Nanobody design against a Christiangramia pentapeptide repeat protein

The target was a pentapeptide repeat-containing protein from Christiangramia: MGLSFDQCEMFGFNFKAQNGIFDHSSFYKVRLPGFQAQNCSFKNVDFTEAILKEAHFKGSDFTNAIFERTELEKADLLNTSNLRLDPEVNLIKQAKLDLEALPGLLTKFSLNIKQ

The starting nanobody, numbered sequentially rather than by an antibody scheme, was: DVQLVESGGGLVQAGGSLRLSCAASGFTSSNSVMYWGRQAPGKGREWVSGIISFNGIRAYASSVKGRFTISRDNAKNTLYLQMNNLKPEDTALYYCVKLSLGPLSDRRVVIEFDYWGQGTQVTVSS

Computed backbone of the complex, before any changes:
């Protein structure tokens, strides 16, 4: 379970966020290239149509997070938890992933593109 | 200059079978996540089946599970989709996708390139 920390650097400054909690928030259509969000909790967060190119999510938890038409090119997704990314509807070229996260690209849950 | 080339589509009666192939024209890393997608007329794209090249983990959409089998020939670097008991609702343009991975180092990967085939038509008559 993540530590509670309500404030996290969100606007792409070169400052490392730690232990922020954003659970149940919406990042719908946000534009945050270079977003510094290491070790954050994003449970049940909506990232639909967010622009997160080169974001730094290392160590973050994405349990039940929604990625639909999300731009994640070159994002650092190492050591993330519960990541499900459908390559059909998300831009993931050059993203960094753990080997253990690769099945999250293949599950039938990642193919719900009608939303 | 790498292209994915699908083949094996065609016209078939309901209940029939087809085997699709997807081969790369040129050098590309053998470490990959590969999958088949399809697009029926007037509908959005639908993920069908995928495989991780180096550990053989496979996944299927519920609409095709038990009827379709994904496989890969590592020596030929060719992806296959065996489609059995075909139904009219399987009619679609079938395309393959390859997410080419960088070196497997320290349990990490980078998705270096994505390659998309142009597709092969499958038409199932009733």
């Amino acid at each position: 379970m993540g530590l509670s920390f309500d404030q996290c650097e969100m606007f792409g400054f070169n400052f490392k966020a730690q232990n922020g909690i954003f659970d149940h928030s919406s990042f719908y259509k946000v534009r945050l290239p270079g977003f510094q969000a290491q070790n954050c909790s994003f449970k049940n967060v909506d990232f639909t149509e967010a622009i997160l190119k080169e974001a730094h999510f290392k160590g973050s938890d994405f349990t039940n997070a929604i990625f639909e038409r999300t731009e994640l090119e070159k994002a650092d997704l190492l050591n993330t938890s519960n990541l499900r990314l459908d390559p059909e509807v998300n831009l993931i070229k050059q993203a960094k992933l753990d080997l253990e996260a690769l099945p999250g690209l293949l599950t039938k849950f990642s193919l719900n593109i009608k939303q | 200059d790498v292209q994915l080339v699908e083949s094996g589509g065609g016209l078939v009666q309901a209940g029939g079978s087809l085997r699709l192939s997807c081969a790369a024209s040129g050098f590309t890393s053998s470490n990959s996540v590969m999958y088949w997608g399809r697009q029926a007329p007037g509908k959005g794209r639908e993920w069908v089946s995928g495989i991780i090249s180096f550990n053989g983990i496979r996944a299927y959409a519920s609409s095709v599970k038990g009827r379709f089998t994904i496989s890969r020939d590592n020596a030929k670097n060719t992806l296959y989709l065996q489609m059995n008991n075909l139904k009219p609702e399987d009619t679609a343009l079938y395309y393959c996708v390859k997410l080419s991975l960088g070196p497997l180092s320290d349990r990490r990967v980078v998705i270096e390139f994505d390659y998309w085939g142009q597709g092969t038509q499958v038409t199932v008559s009733s």

However plausible they seem, all structures and binding effects described here were computed, not measured.

The first candidate carried R58→T in CDR2, and its predicted affinity stayed level with that of the template, the best design so far and at this point the starting nanobody. R58 had no steady contact with the target, and threonine only grazed target N112. Little was lost or gained, and the edit was not kept.

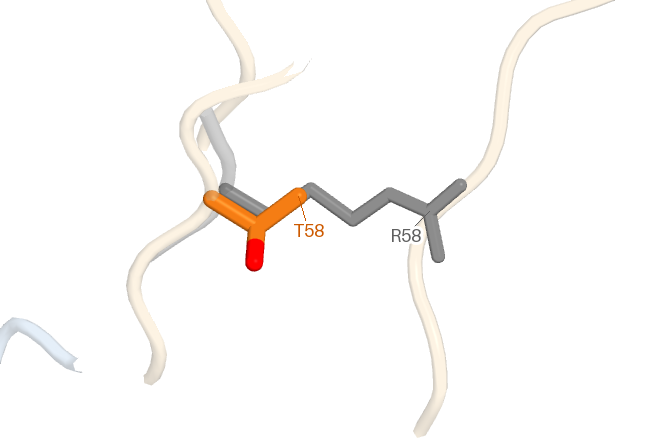
The R58→T site, with the old side chain gray and the new one orange; target residues, blue in close-ups, are too distant to be drawn here. Each close-up shows one of several predicted models, with close polar atoms joined by dashes; the text follows the consensus of the predictions, so the two can differ.

For the binder carrying V110→D in CDR3, association was predicted to be less favorable than for the template. Valine had rested against target Q94, whereas the aspartate variant could not be placed with confidence. Its neighbors, binder V109 and I111, paired backbone to backbone with a target strand, and aspartate, a poor strand former, may have unsettled that pairing.

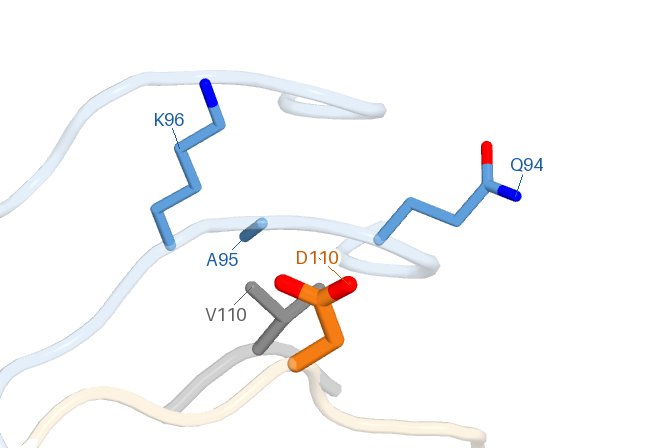
V110→D beside target Q94, A95 and K96.

The computed change in binding for L101→G in CDR3 was a decrease from the template. Leucine had packed against L102 on a target helix, and no reliable pose emerged without it. Glycine removed that hydrophobic contact and probably loosened the loop.

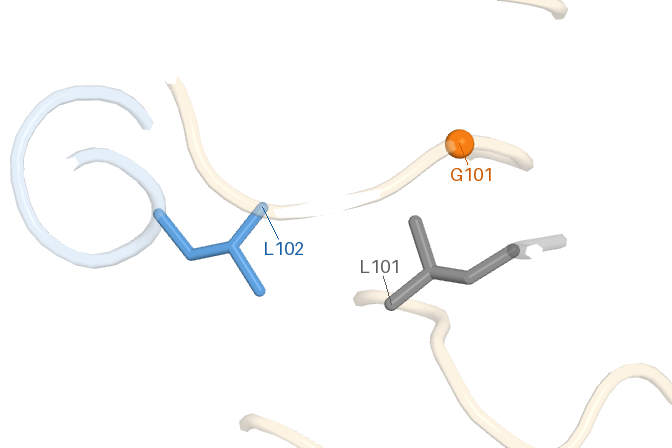
L101→G laid onto the template's pose, with target L102.

With G50→K in CDR2, predicted binding suffered relative to the template. Glycine had just brushed target L106, and the lysine variant had no dependable placement. A long, charged side chain was likely hard to accommodate where the target helix lay against the nanobody.

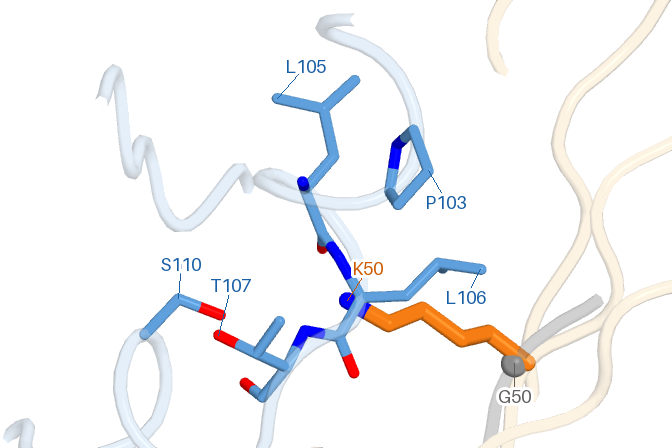
G50→K laid onto the template's pose, with target P103, L105, L106, T107 and S110.

The verdict on L101→F was weaker predicted binding than the template's. Phenylalanine kept the position facing target L102 hydrophobic, yet the complex was left uncertain. Taken with the glycine result, this suggested that leucine's size and shape mattered.

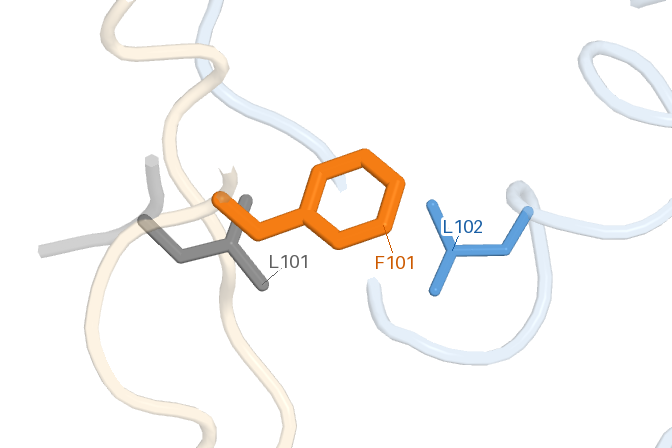
L101→F next to target L102.

Predicted affinity for G50→R declined from the template's. No trustworthy pose showed what replaced glycine's light contact with target L106. Like lysine, arginine brought bulk and positive charge, and either could have been responsible.

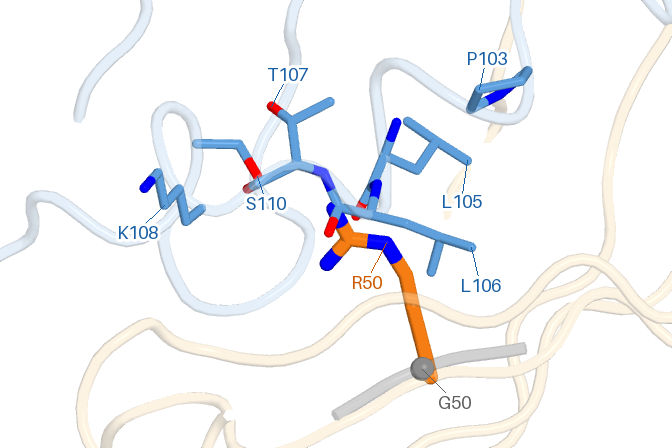
G50→R laid onto the template's pose, with target P103, L105, L106 and K108 among the residues drawn.

For the candidate with I111→L in CDR3, modelled association was disfavored relative to the template. Isoleucine had packed against target I92 and L97 while its backbone hydrogen-bonded to those of target Q94 and A95. The leucine variant's position was uncertain. Since the two residues are isomers, isoleucine's β-branched shape, which suits strands, was the likely difference.

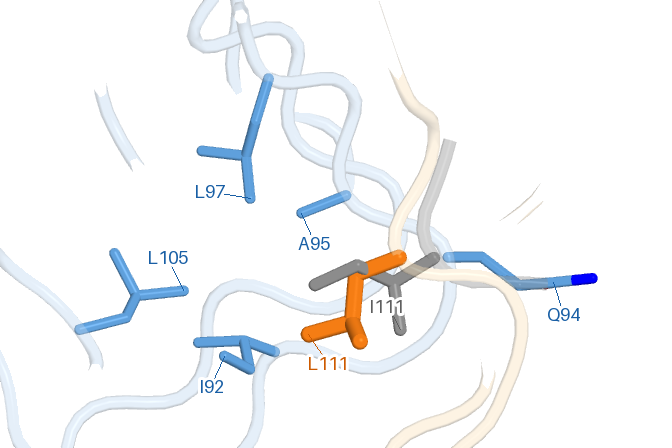
I111→L among target I92, Q94, A95, L97 and L105.

The edit L104→E in CDR3 brought essentially no change from the template's computed binding. Leucine had only skimmed target L99, while glutamate lay against target K96 and formed a salt bridge with it. The cost of taking both charges partly out of water may have offset their attraction. The template kept L104.

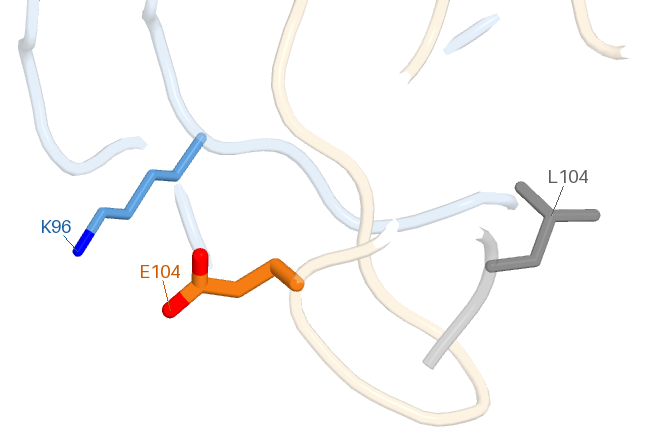
L104→E with target K96, the old binder laid onto the new pose.

As for R108→Y in CDR3, predicted binding fell below the template's. Arginine had leaned on L78 in a target loop. An aromatic ring might seem a reasonable partner for leucine, but the variant gave no convincing pose, so the contacts left the loss unexplained.

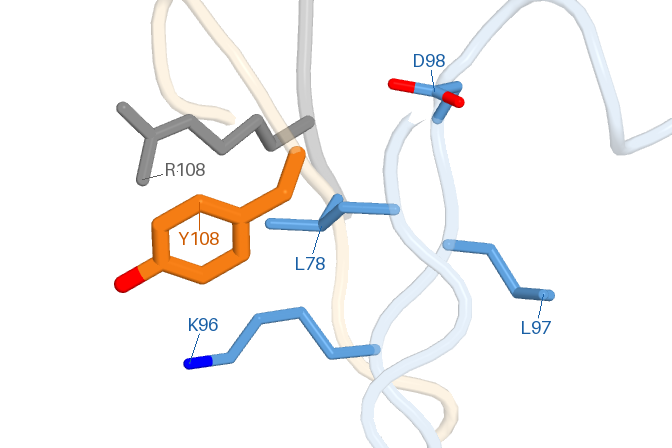
R108→Y near target L78, K96, L97 and D98.

The computed verdict on G50→E was reduced binding against the template, with no settled arrangement of the complex. Long side chains of either charge had now done worse than glycine beside target L106. That pointed to a lack of room or a penalty for burying any charge; small neutral residues went untested.

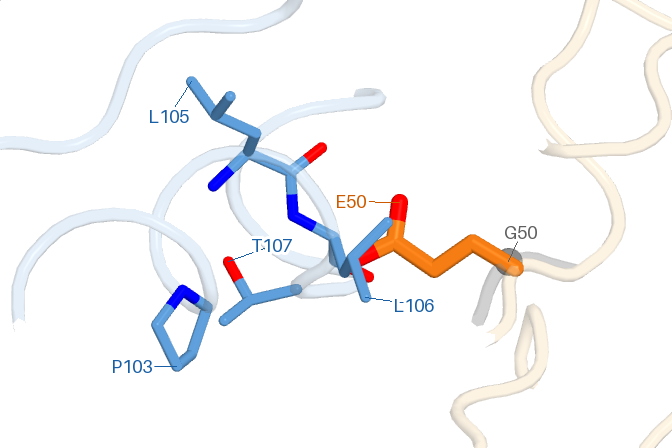
G50→E laid onto the template's pose, with target P103, L105, L106 and T107.

With Y35→F in CDR1, predicted affinity showed no real departure from the template. Tyrosine had packed against target P87 and E88 and hydrogen-bonded to E88. Phenylalanine kept only the P87 contact, while binder K65 gained one with target N112. The hydroxyl seemed dispensable, perhaps because framework R45, Y95 and W116 also engaged target E88. The edit was not adopted.

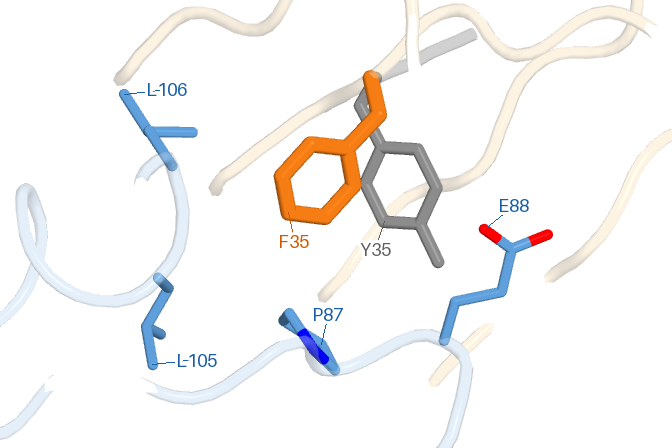
Y35→F with target P87, E88, L105 and L106.

For the binder carrying R108→Q, predicted association was strongly favored over the template. Glutamine rested on target L78 as arginine had, and binder L104 gained a contact with target K96. These modest shifts hardly explained so large a gain. Glutamine may have kept the packing while removing a positive charge near target lysines, although the tyrosine result suggested that a neutral residue also had to be slender or flexible. This candidate became the template.

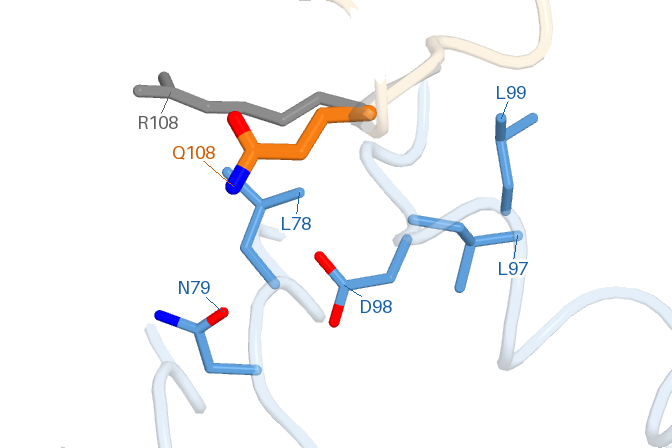
R108→Q with target L78, N79, L97, D98 and L99.

The computed change for V109→I in CDR3 was a large decrease in binding from the new template. Valine had made a backbone hydrogen bond with target L97 and nestled against target L97 and L99. With isoleucine the binder could not be positioned reliably, suggesting that even one extra carbon crowded the strand pairing.

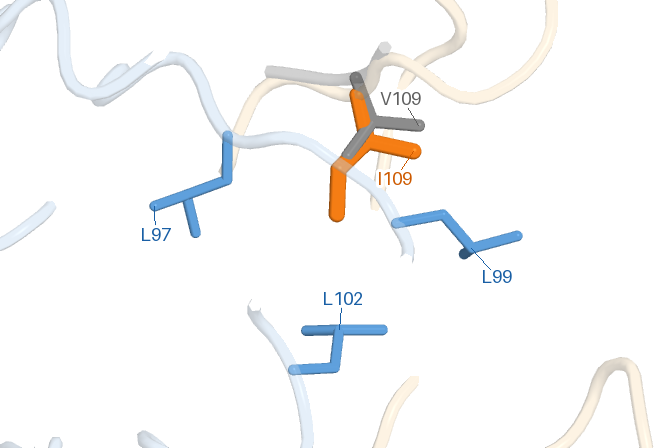
V109→I facing target L97, L99 and L102.

With L99→M in the binder's CDR3, modelled binding suffered against the template. Methionine preserved leucine's contact with target P87, but binder Y35 lost its own, while binder L104 gained one with target L78. The longer, more flexible side chain may have disturbed the packing around the proline.

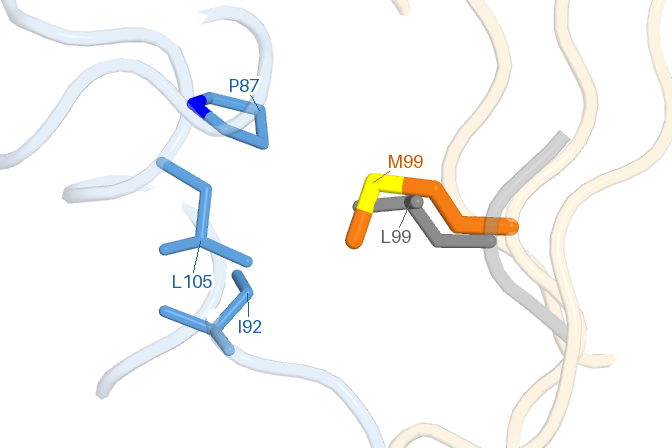
Binder L99→M with target P87, I92 and L105.

The verdict on F54→L in CDR2 was predicted binding about equal to the template's. Phenylalanine had covered target L99 and L102, whereas leucine scarcely reached target L99. The ring's contacts therefore appeared to contribute little, though the template retained F54.

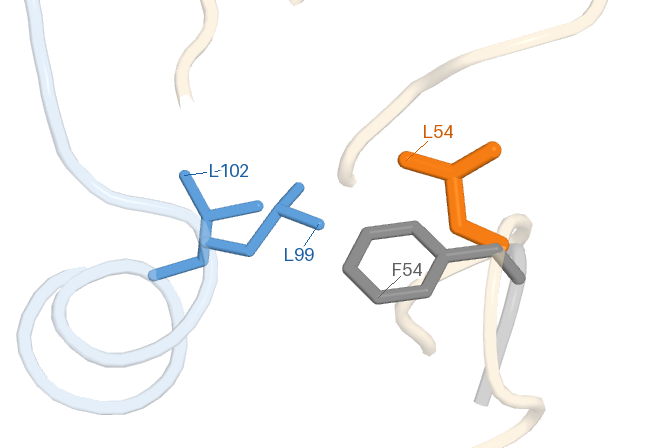
F54→L opposite target L99 and L102.

Predicted affinity for I57→P in CDR2 dropped from the template's. Isoleucine had packed against target I113; proline merely brushed target L106, and binder F54 came away from target L99 and L102. Because weakening the F54 contacts had just been tolerated, the lost I113 contact or a proline-imposed change in loop shape seemed the likelier cause.

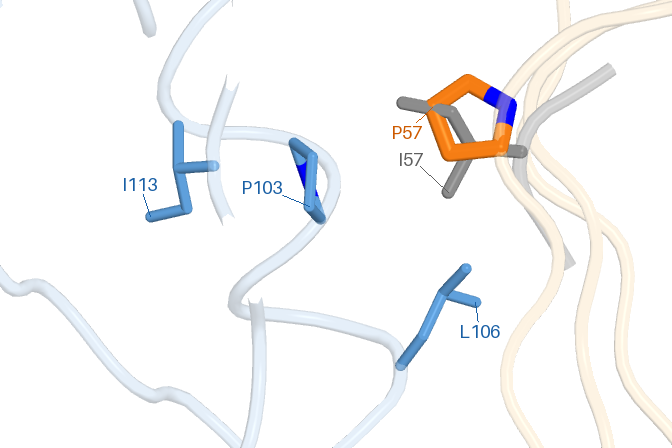
I57→P with target P103, L106 and I113.

For the candidate with R58→H, modelled association was favored over the template. Arginine had only glanced off target L106 and I113, while histidine settled against target K114. A compact, mostly uncharged ring plausibly suited that lysine better than arginine did. Threonine had brought no gain, albeit on the earlier template, so removing charge was probably not the whole explanation. H58 joined Q108 in the template.

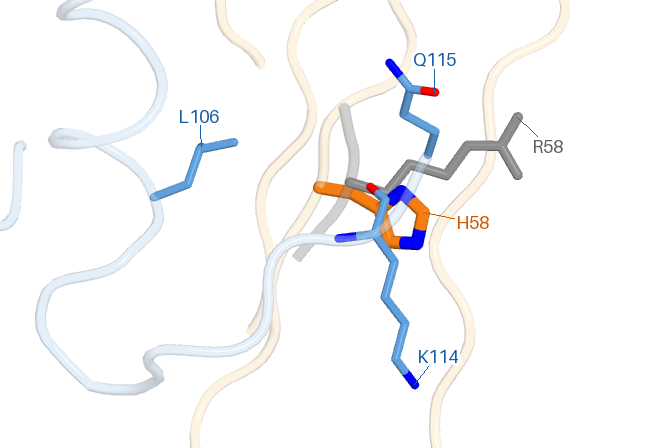
R58→H near target L106, K114 and Q115.

The predicted change for Q108→R, which restored the starting residue, was a large decrease in binding from the template. Arginine still lay on target L78 but came close to the like charge of target K58. Binder I57 lost its contact with target I113, and binder L104 its contact with target K96, although binder V109 regained one with target L102. This supported the inference that repulsion counted against arginine here, and Q108 stayed.

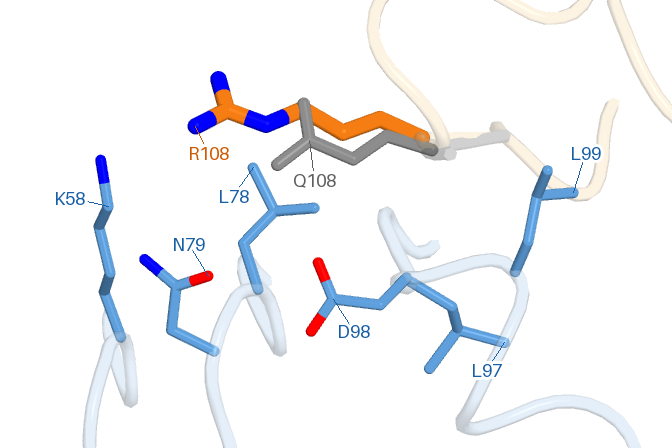
Q108→R with target K58, L78, N79, L97, D98 and L99.

The best design overall combined R108→Q and R58→H. It was predicted to bind far better than the starting nanobody, with moderate confidence in the modelled interface.

Its sequence was: DVQLVESGGGLVQAGGSLRLSCAASGFTSSNSVMYWGRQAPGKGREWVSGIISFNGIHAYASSVKGRFTISRDNAKNTLYLQMNNLKPEDTALYYCVKLSLGPLSDRQVVIEFDYWGQGTQVTVSS

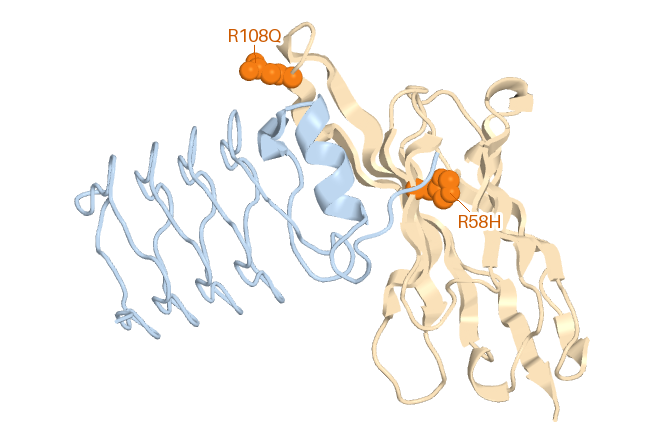
The whole final complex, with the target pale blue, the binder pale orange and the side chains that differ from the start as orange spheres.

The predictions favored a binder whose CDR3, from R107 to E112, ran along target Q94 to L99 through backbone hydrogen bonds, with R107 forming a salt bridge to target E100. In that stretch they preferred β-branched V109, V110 and I111, and even conservative edits at 109 and 111 cost predicted binding. Binder position 108 did best with neutral, flexible glutamine against target L78, and worse with arginine or tyrosine.

Against target L102, P103 and L106, the models placed a hydrophobic binder face of V33, W47, I52 and A59, and favored keeping glycine at 50 and leucine at 101. Binder I57 and H58 suited target I113 and K114, and binder L99 suited target P87. Framework R45, Y95 and W116 surrounded target E88 but, like that hydrophobic face, were never edited, so their importance rested on modelled contacts alone. Binder positions 35, 54 and 104 each tolerated the one substitution tried. Above all, the predictions argued against positive charge at 108, extra bulk at 109, long charged side chains at 50 and proline at 57.